# Designing a minibinder for a bacterial transglutaminase-like domain-containing protein

Target, a transglutaminase-like domain-containing protein or one domain of it: MIRLCSRFVVPRIRVYRVPHGSAGTLVTARMIARLIREGAKDFYVRQKAIQIFRGYGVLPKNRFGEVVALFDWVKKNIRYTRDIFRTELLHSARRMLELRAGDCDDMTILLGAMLMSTGHPVRLALAGFRPHKPHAYSHIYLEVNVRGGWLALDPTMPFSLGWAPPALWKRVCEVEKEEMKCSSETG

Starting binder: QRFSFSISPPIMKGLSPSERRELLAFMEESQAGAEEFDERFEEIAAEDGDDSDYEFEELFEKFAELFNQ

This is the structural model for those sequences.
């Protein structure tokens, strides 16, 4: 895998190639976190999130209902695909709203950006599944803070709020700060 | 043992009764699919072979595509 030069990244689309294994997962996580932060500052993304709340009839101050609405909307309105515009692309949240299709990383970017734009703290979880390869993270998913606890959200999977892959190794990484600090590894 | 989602106690404690009912109803609706995923996941994990990372990726992609429109 070759990392593509980010100097010429189009604002709506970021092109990258993923290194193997855990190094590639961390690179991908950093790119996802950056696109979440950028999307959270995009008025188009925030206004879409508010439109979604209105369409779901989410009442004022119903913070949990906001999380449910955004999660459900992304699952129902964004088609999962590996192949759209594809070899190595991450899409900005705005571009995902325009395309209405993307892979798991793209859907995570959109959901995270809409949550963060509406005041819901988010973080990334890196999951490893190999019993004999500690710290070999191969999957990334989103968590949202609800009432002081972290609720797993994977909008690509056909499962509810709170489902997370059964990771043997997990690391959580901040999204809100430009320096993405990650927790100590746990197993 | 029954498969069930792990919901942290702080989340459950912070939710209203109606919010808890809603979350639990969502989880129940997904339970059969999540149990199937976990079963296939455990098969791959038990093998722990050279191809396991690829097999995990294929498992995720299979389930992500299964419920597309």
């Amino acid at each position: 895998m070759i990392r593509l030069c980010s100097r010429f990244v189009v604002p709506r689309i970021r092109v990258y190639r993923v290194p193997h294994g855990s190094a590639g997962t961390l690179v991908t996580a950093r790119m996802i976190a950056r696109l979440i932060r950028e999307g959270a500052k995009d008025f188009y993304v925030r206004q879409k999130a508010i439109q979604i709340f209105r369409g779901y009839g989410v009442l004022p101050k119903n913070r949990f209902g906001e999380v449910v609405a955004l999660f459900d909307w992304v699952k129902k309105n964004i088609r999962y695909t590996r192949d759209i515009f594809r070899t190595e692309l991450l899409h900005s949240a705005r571009r995902m709203l325009e395309l209405r299709a993307g892979d798991c990383d793209d859907m995570t970017i959109l959901l995270g950006a809409m949550l963060m734009s509406t005041g819901h703290p988010v973080r990334l979880a890196l999951a490893g599944f190999r019993p004999h390869k500690p710290h070999a993270y191969s999957h990334i998913y989103l968590e949202v803070n609800v009432r002081g606890g972290w609720l797993a959200l994977d909008p690509t999977m056909p499962f509810s709020l709170g489902w997370a892959p059964p990771a043997l190794w997990k690391r959580v990484c901040e999204v809100e700060k430009e320096e993405m600090k990650c927790s100590s590894e746990t197993g | 043992q029954r498969f069930s989602f792990s919901i942290s106690p702080p989340i459950m404690k912070g939710l209203s009764p109606s919010e808890r009912r809603e979350l639990l109803a969502f989880m129940e609706e997904s339970q059969a699919g999540a149990e199937e995923f976990d079963e296939r996941f455990e098969e791959i994990a038990a093998e722990d072979g050279d191809d396991s990372d690829y097999e995990f990726e294929e498992l995720f992609e299979k389930f992500a595509e299964l419920f597309n429109q």

The structures and binding effects described here are plausible, but all are computed rather than measured.

## E19F/D53M

Problem: How does the starting binder fare with E19F in helix 2 and D53M in helix 3?

Solution: The mutant ranks far worse. Originally, binder E19 lies against target F64 and forms a salt bridge with target R147, while binder D53 pairs with target R130. Neither hydrophobic replacement can balance an arginine's charge, a likely cause, although the mutant cannot be placed reliably.

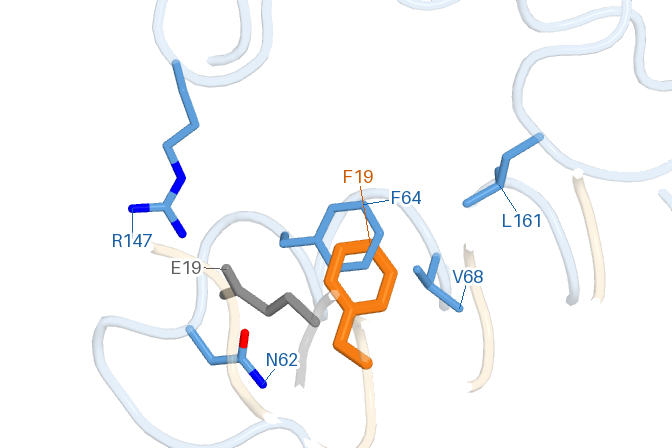
E19F laid onto the earlier pose, with the old side chain gray, the new one orange, and target residues including F64 and R147 blue. Here and below, any dashes link polar atoms that lie close in one sampled model; only those that persist from model to model count as bonds in the text.

## F41Y/D53K

Problem: What happens with F41Y in helix 2 and D53K in helix 3?

Solution: Predicted affinity is lower than the start's, and the binding mode is uncertain. Binder F41 ordinarily rests on target F129 and P166, where an added hydroxyl may be costly to bury. Binder K53 may also repel target R130, the aspartate's former partner.

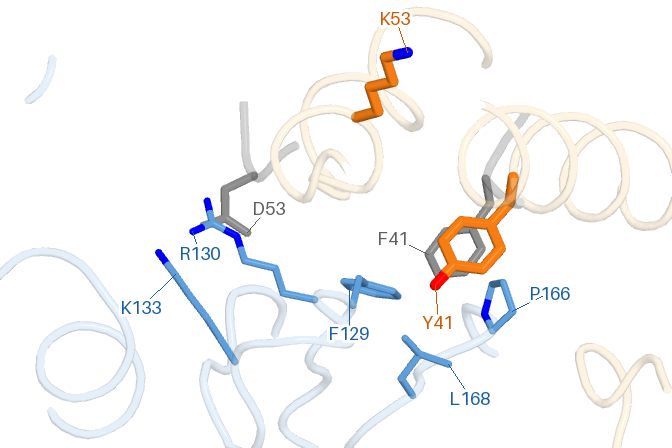
F41Y/D53K near target F129, R130 and P166.

## F37W/F60Q/E61V

Problem: What comes of combining F37W in helix 2 with F60Q/E61V in helix 3?

Solution: This ranks far worse than the start, with no trustworthy pose. Binder F37 normally meets target M157, F159, W163 and P166, and binder F60 meets target F129, H139, M157 and P165. Tryptophan may be too bulky and glutamine too polar for this largely hydrophobic surface. Valine also cannot keep binder E61's salt bridge to target R82.

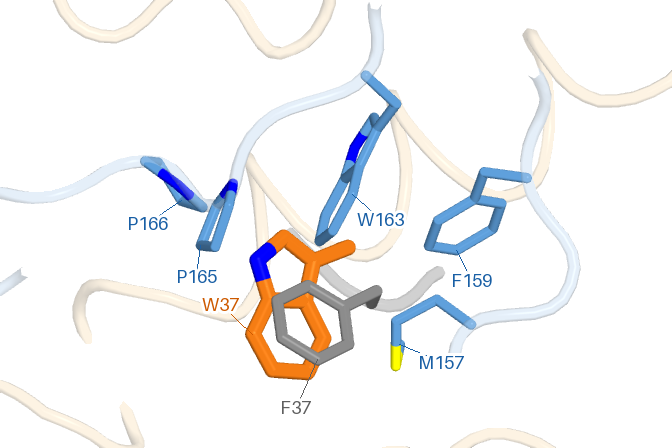
F37W among target M157, F159, W163 and P166.

## G33L/F67A

Problem: How does the design respond to G33L in helix 2 and F67A in helix 3?

Solution: Predicted affinity is far higher, and this mutant becomes the running best. Binder G33 only grazes target F159, whereas L33 covers target P158 and F159. Binder A67 keeps the phenylalanine's contact with target P158 and adds target M157. Leucine plausibly fills a gap and steadies the helix while alanine allows a closer fit, but their contributions cannot be separated.

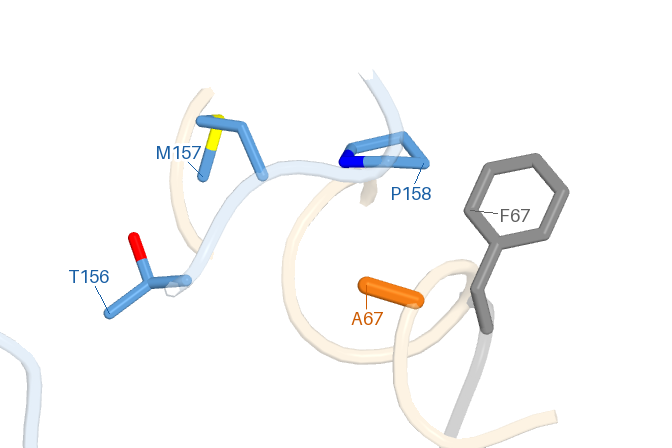
F67A beside target T156, M157 and P158.

## F5L/E61P

Problem: What do F5L in the N-terminal loop and E61P in helix 3 do to the running best?

Solution: They make it rank far worse, and no dependable pose emerges. In the running best, binder F5 lies on target W163, and binder E61 touches target R82 and hydrogen-bonds to target Y80. Leucine gives up an aromatic ring, and proline, lacking a backbone NH, probably disrupts helix 3.

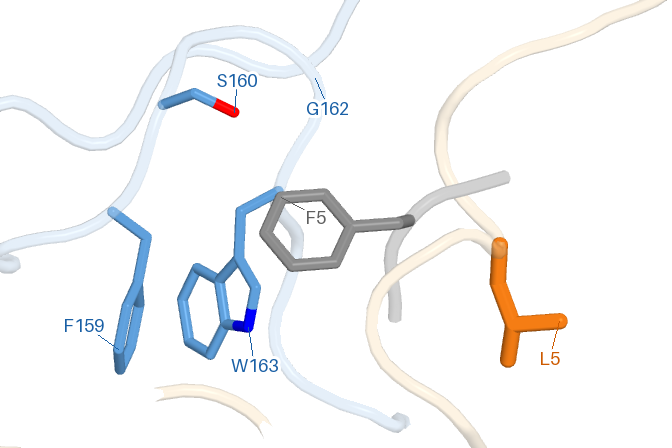
F5L overlaid on the earlier pose, near target G162 and W163.

## E19D/F63K

Problem: Where does a mutant with E19D in helix 2 and F63K in helix 3 rank?

Solution: It ranks far worse. The shorter binder D19 still touches target F64 but loses the salt bridge to target R147, so charge alone seems insufficient. Binder K63 stays against target M157, P158 and F159, a nonpolar patch that probably suits phenylalanine better than a charged side chain.

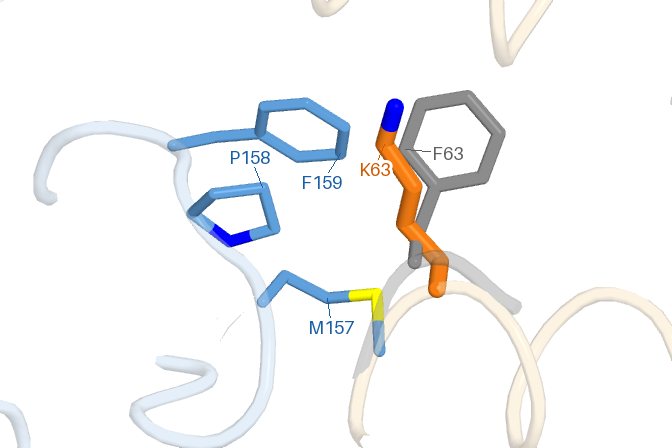
F63K against target M157, P158 and F159.

## E19K/A67I

Problem: What is the effect of E19K in helix 2 with A67I in helix 3?

Solution: Predicted affinity is far lower. Binder K19 leaves target F64 and R147 for target Y56, and binder I67 adds contacts with target Y80, M107 and T156. The pose shifts, and binder S4 and F5 lose their hold on target W163. Charge reversal or added bulk may displace the binder, so local gains in contact can mislead.

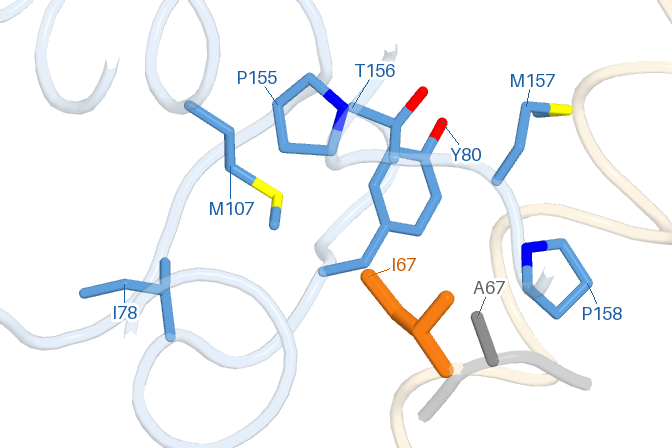
A67I among target Y80, M107, T156, M157 and P158.

## F3E/M27Y

Problem: How does F3E in the N-terminal loop fare alongside M27Y in helix 2?

Solution: The pair ranks worse than the running best. Binder position 3 only skims target P166 before and after, as binder position 27 does target S160. These faint contacts do not explain the decline.

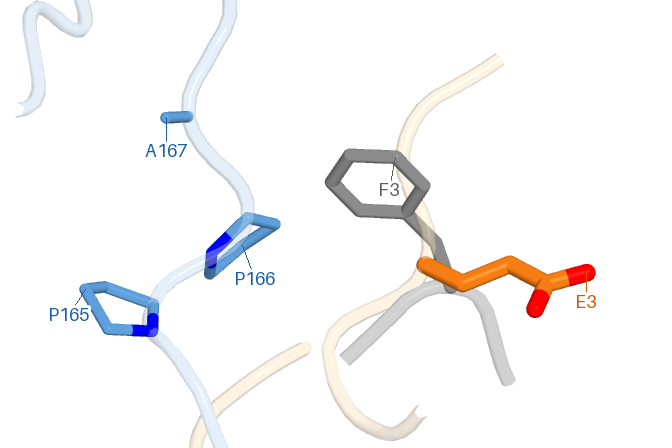
F3E near target P165, P166 and A167.

## F3I/E19K

Problem: What if the loop substitution is F3I, paired with E19K?

Solution: Predicted affinity is lower. Binder I3 settles onto target P166, but binder K19, though still on target F64, loses the salt bridge to target R147. Binder I11 also parts from target V146. These losses probably outweigh the new packing.

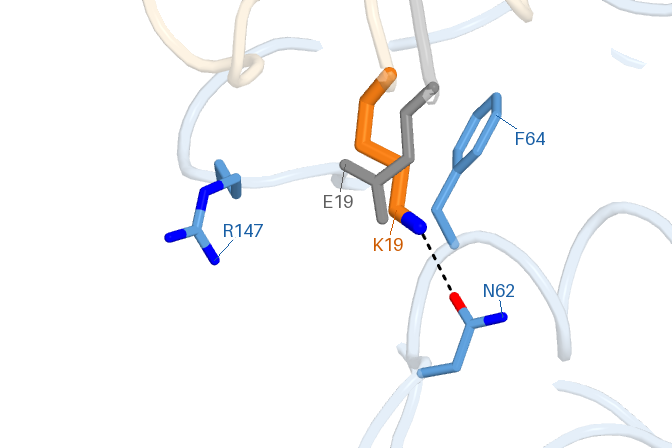
E19K beside target N62, F64 and R147.

## M27Y/D38E

Problem: What follows from M27Y/D38E, both in helix 2?

Solution: The mutant ranks worse. Binder Y27 merely brushes target S160, and binder E38 lacks even the aspartate's light touch on target P166. Farther away, binder S4 loses its packing on target W163 and its backbone hydrogen bond with target A164, which suggests an indirect cost in the loop.

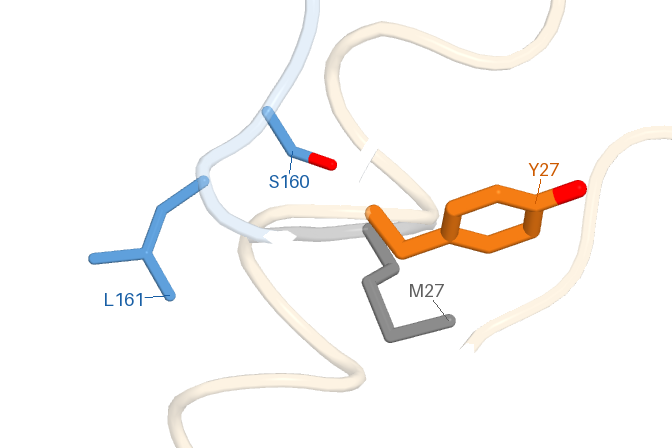
M27Y near target S160 and L161.

## L33I/E61S

Problem: How do L33I in helix 2 and E61S in helix 3 change the ranking?

Solution: It is about the same, and the running best is kept. Binder I33 covers target P158 and F159 as leucine does. Binder S61 gives up packing on target Y80 and R82 but retains the hydrogen bond to that tyrosine. Both replacements appear to preserve the useful chemistry.

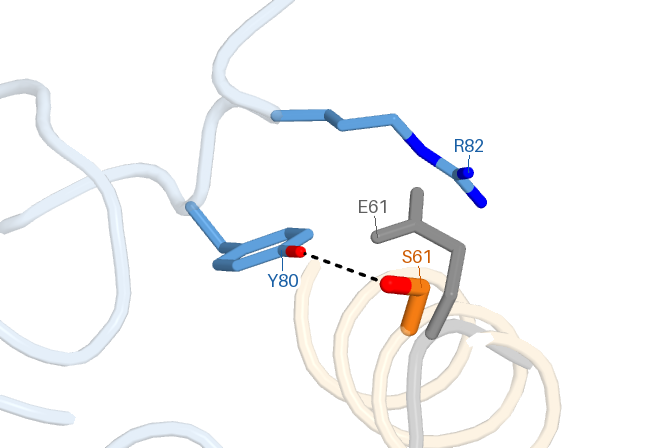
E61S beside target Y80 and R82.

## S4Q/E19K/F63H

Problem: What results from S4Q in the loop, E19K in helix 2 and F63H in helix 3?

Solution: Predicted affinity is lower, and the pose moves. Binder Q4 loses serine's contact with target W163 and backbone bond to target A164, while binder K19 trades target F64 and R147 for target Y56. Binder H63 stays on target M157, P158 and F159 but is more polar than phenylalanine. Any of these could contribute.

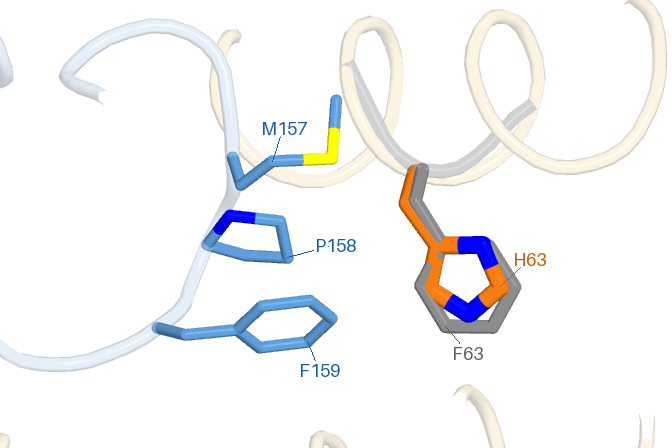
F63H against target M157, P158 and F159.

## F3I/A34R

Problem: How does F3I do when its partner is A34R in helix 2?

Solution: This combination ranks worse. Binder I3 makes only glancing contact around target P166. Binder R34 keeps alanine's contact with target F159 and reaches target W163. However, binder F26 leaves target L161, and binder S30 loses its hydrogen bond to target S160, so the long arginine may unseat helix 2.

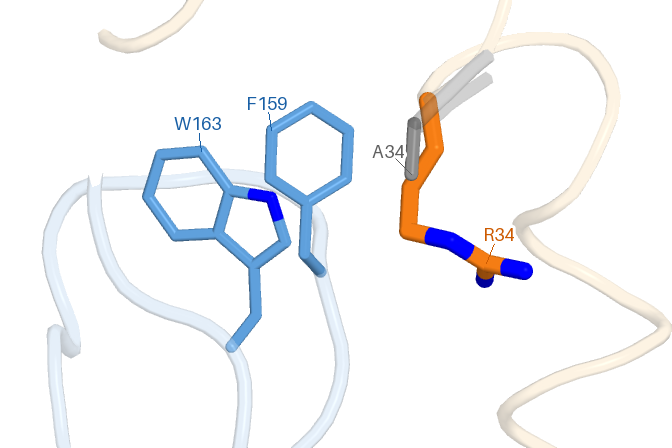
A34R beside target F159 and W163.

## S30T/A45Q

Problem: What happens when helix 2 carries S30T/A45Q?

Solution: The mutant ranks better and becomes the running best. Like serine, binder T30 touches target F159 and hydrogen-bonds to the backbone of target S160. Binder A45 has no lasting contact, but Q45 reaches target L168 and hydrogen-bonds to the backbone of target P166. Binder D38 also engages target W163 and P166. Glutamine's reach is a plausible explanation, though neither substitution is tested alone.

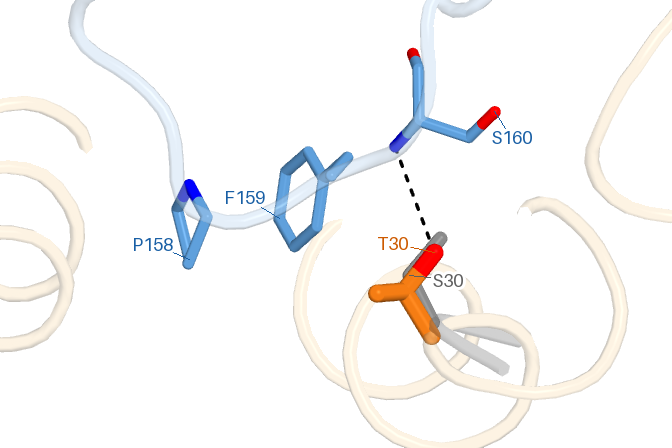
S30T near target P158, F159 and S160.

## I7V/I11V

Problem: What is the effect of I7V in the loop and I11V in helix 1?

Solution: Predicted affinity is essentially unchanged, so neither is carried forward. Binder V7 sits more firmly on target L151 and G162 than isoleucine does. Binder V11 keeps target V146 and G149 and exchanges target L151 for W150. This surface seems to accept either size of branched hydrophobic side chain.

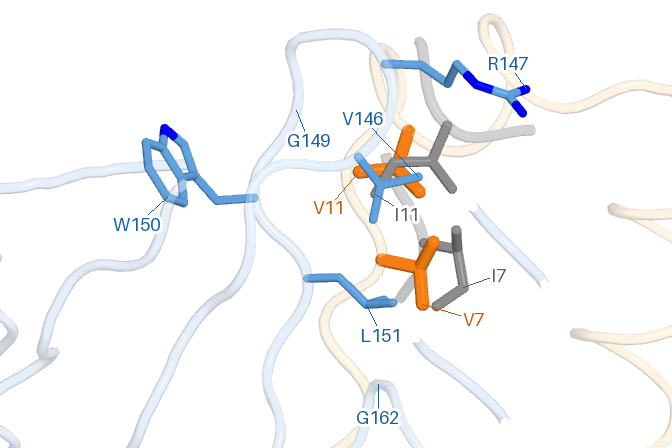
I7V/I11V with target V146, G149, W150, L151 and G162.

## D38R/D53L

Problem: Where do D38R in helix 2 and D53L in helix 3 leave the design?

Solution: It ranks worse than the running best. Binder R38 loses aspartate's hydrogen bond to target W163 and scarcely reaches target P166. Binder L53 cannot form the salt bridge with target R130. Every mutant so far that removes D53 falls behind, suggesting that its charge matters, although each carries another substitution.

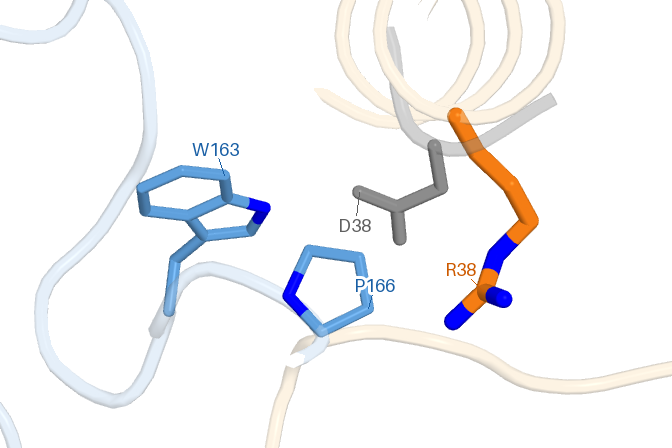
D38R near target W163 and P166.

## F5Y/I11V/A64H

Problem: How does a mutant with F5Y in the loop, I11V in helix 1 and A64H in helix 3 compare?

Solution: Its predicted affinity is higher, making it the running best. Binder Y5 keeps target G162 and W163, and binder V11 again swaps target L151 for W150. Binder A64 touches only target Y80, whereas H64 lies against target Y80, T156 and M157 and hydrogen-bonds to the tyrosine and threonine. Histidine's polar ring may more than offset the hydrogen bonds lost at binder D38 and Q45, but its effect is not isolated.

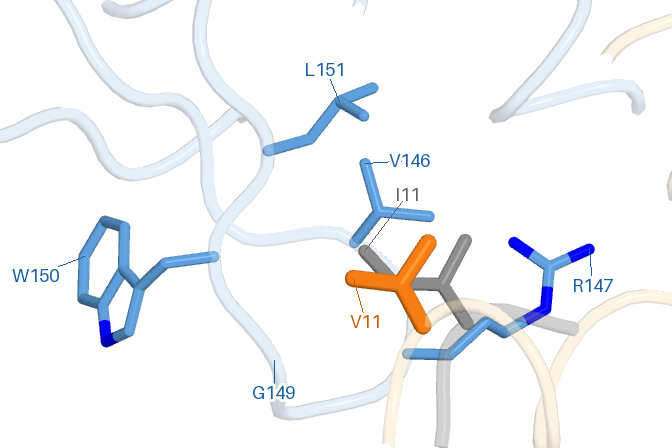
I11V among target V146, G149, W150 and L151.

## S52W/E61D/F63W

Problem: What comes of S52W/E61D/F63W, all in helix 3?

Solution: The mutant ranks far worse. Binder W52 stays on target R130 and adds target F129, while binder W63 keeps target M157, P158 and F159. Binder D61 trades its hydrogen bond to target Y80 for a salt bridge with target R82. Meanwhile, binder D48 loses target P131 and H132, and binder G49 loses its backbone bond to target R130. The added bulk may pry that loop away.

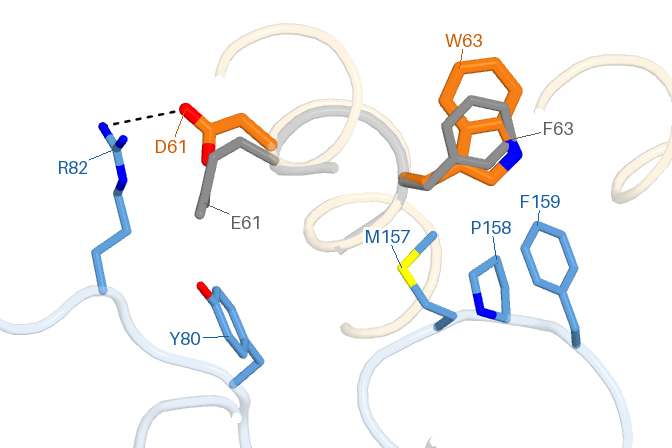
F63W and E61D with target Y80, R82, M157, P158 and F159.

## The overall best design

The overall best carries F5Y/I11V/S30T/G33L/A45Q/A64H/F67A. It ranks far better than the start, and its interface is predicted with confidence.

Its sequence: QRFSYSISPPVMKGLSPSERRELLAFMEETQALAEEFDERFEEIQAEDGDDSDYEFEELFEKFHELANQ

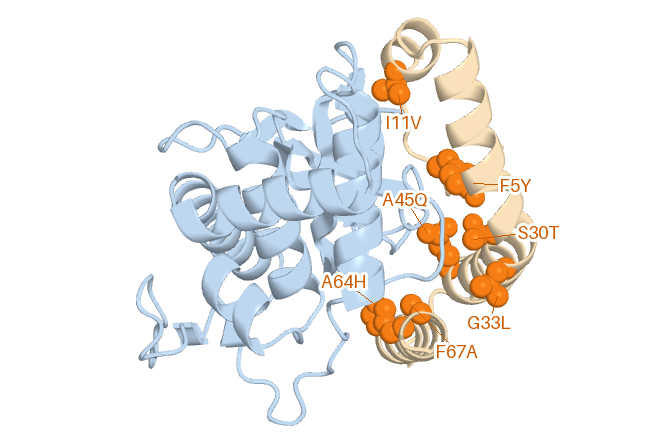
The final complex, with the target pale blue, the binder pale orange and side chains that differ from the start as orange spheres.

## What this target wants from a binder

The predictions favor hydrophobic cover over target M157, P158 and F159, supplied by binder L33, F37, F60 and F63, with small alanines at binder positions 34 and 67. Binder F41 and F56 extend the aromatic packing to target F129. In the binder's N-terminal loop, they favor S4, which pairs with the target backbone, and an aromatic residue at position 5 against target W163.

Around this core, the favored designs keep binder E19 opposite target R147, and binder D48 and D53 opposite target R130. Side chains that both pack and hydrogen-bond appear to suit binder positions 30, 45 and 64, as threonine, glutamine and histidine do. Conservative hydrophobic substitutions seem tolerated at binder positions 7, 11 and 33, as does serine at 61.

Since every mutant combines substitutions, lessons about single positions are inferences. With that limit, the predictions favor avoiding the loss of the binder's salt bridges at 19 and 53, polar or charged replacements for F60 and F63, proline within helix 3, and extra bulk at 34, 37, 52, 63 or 67.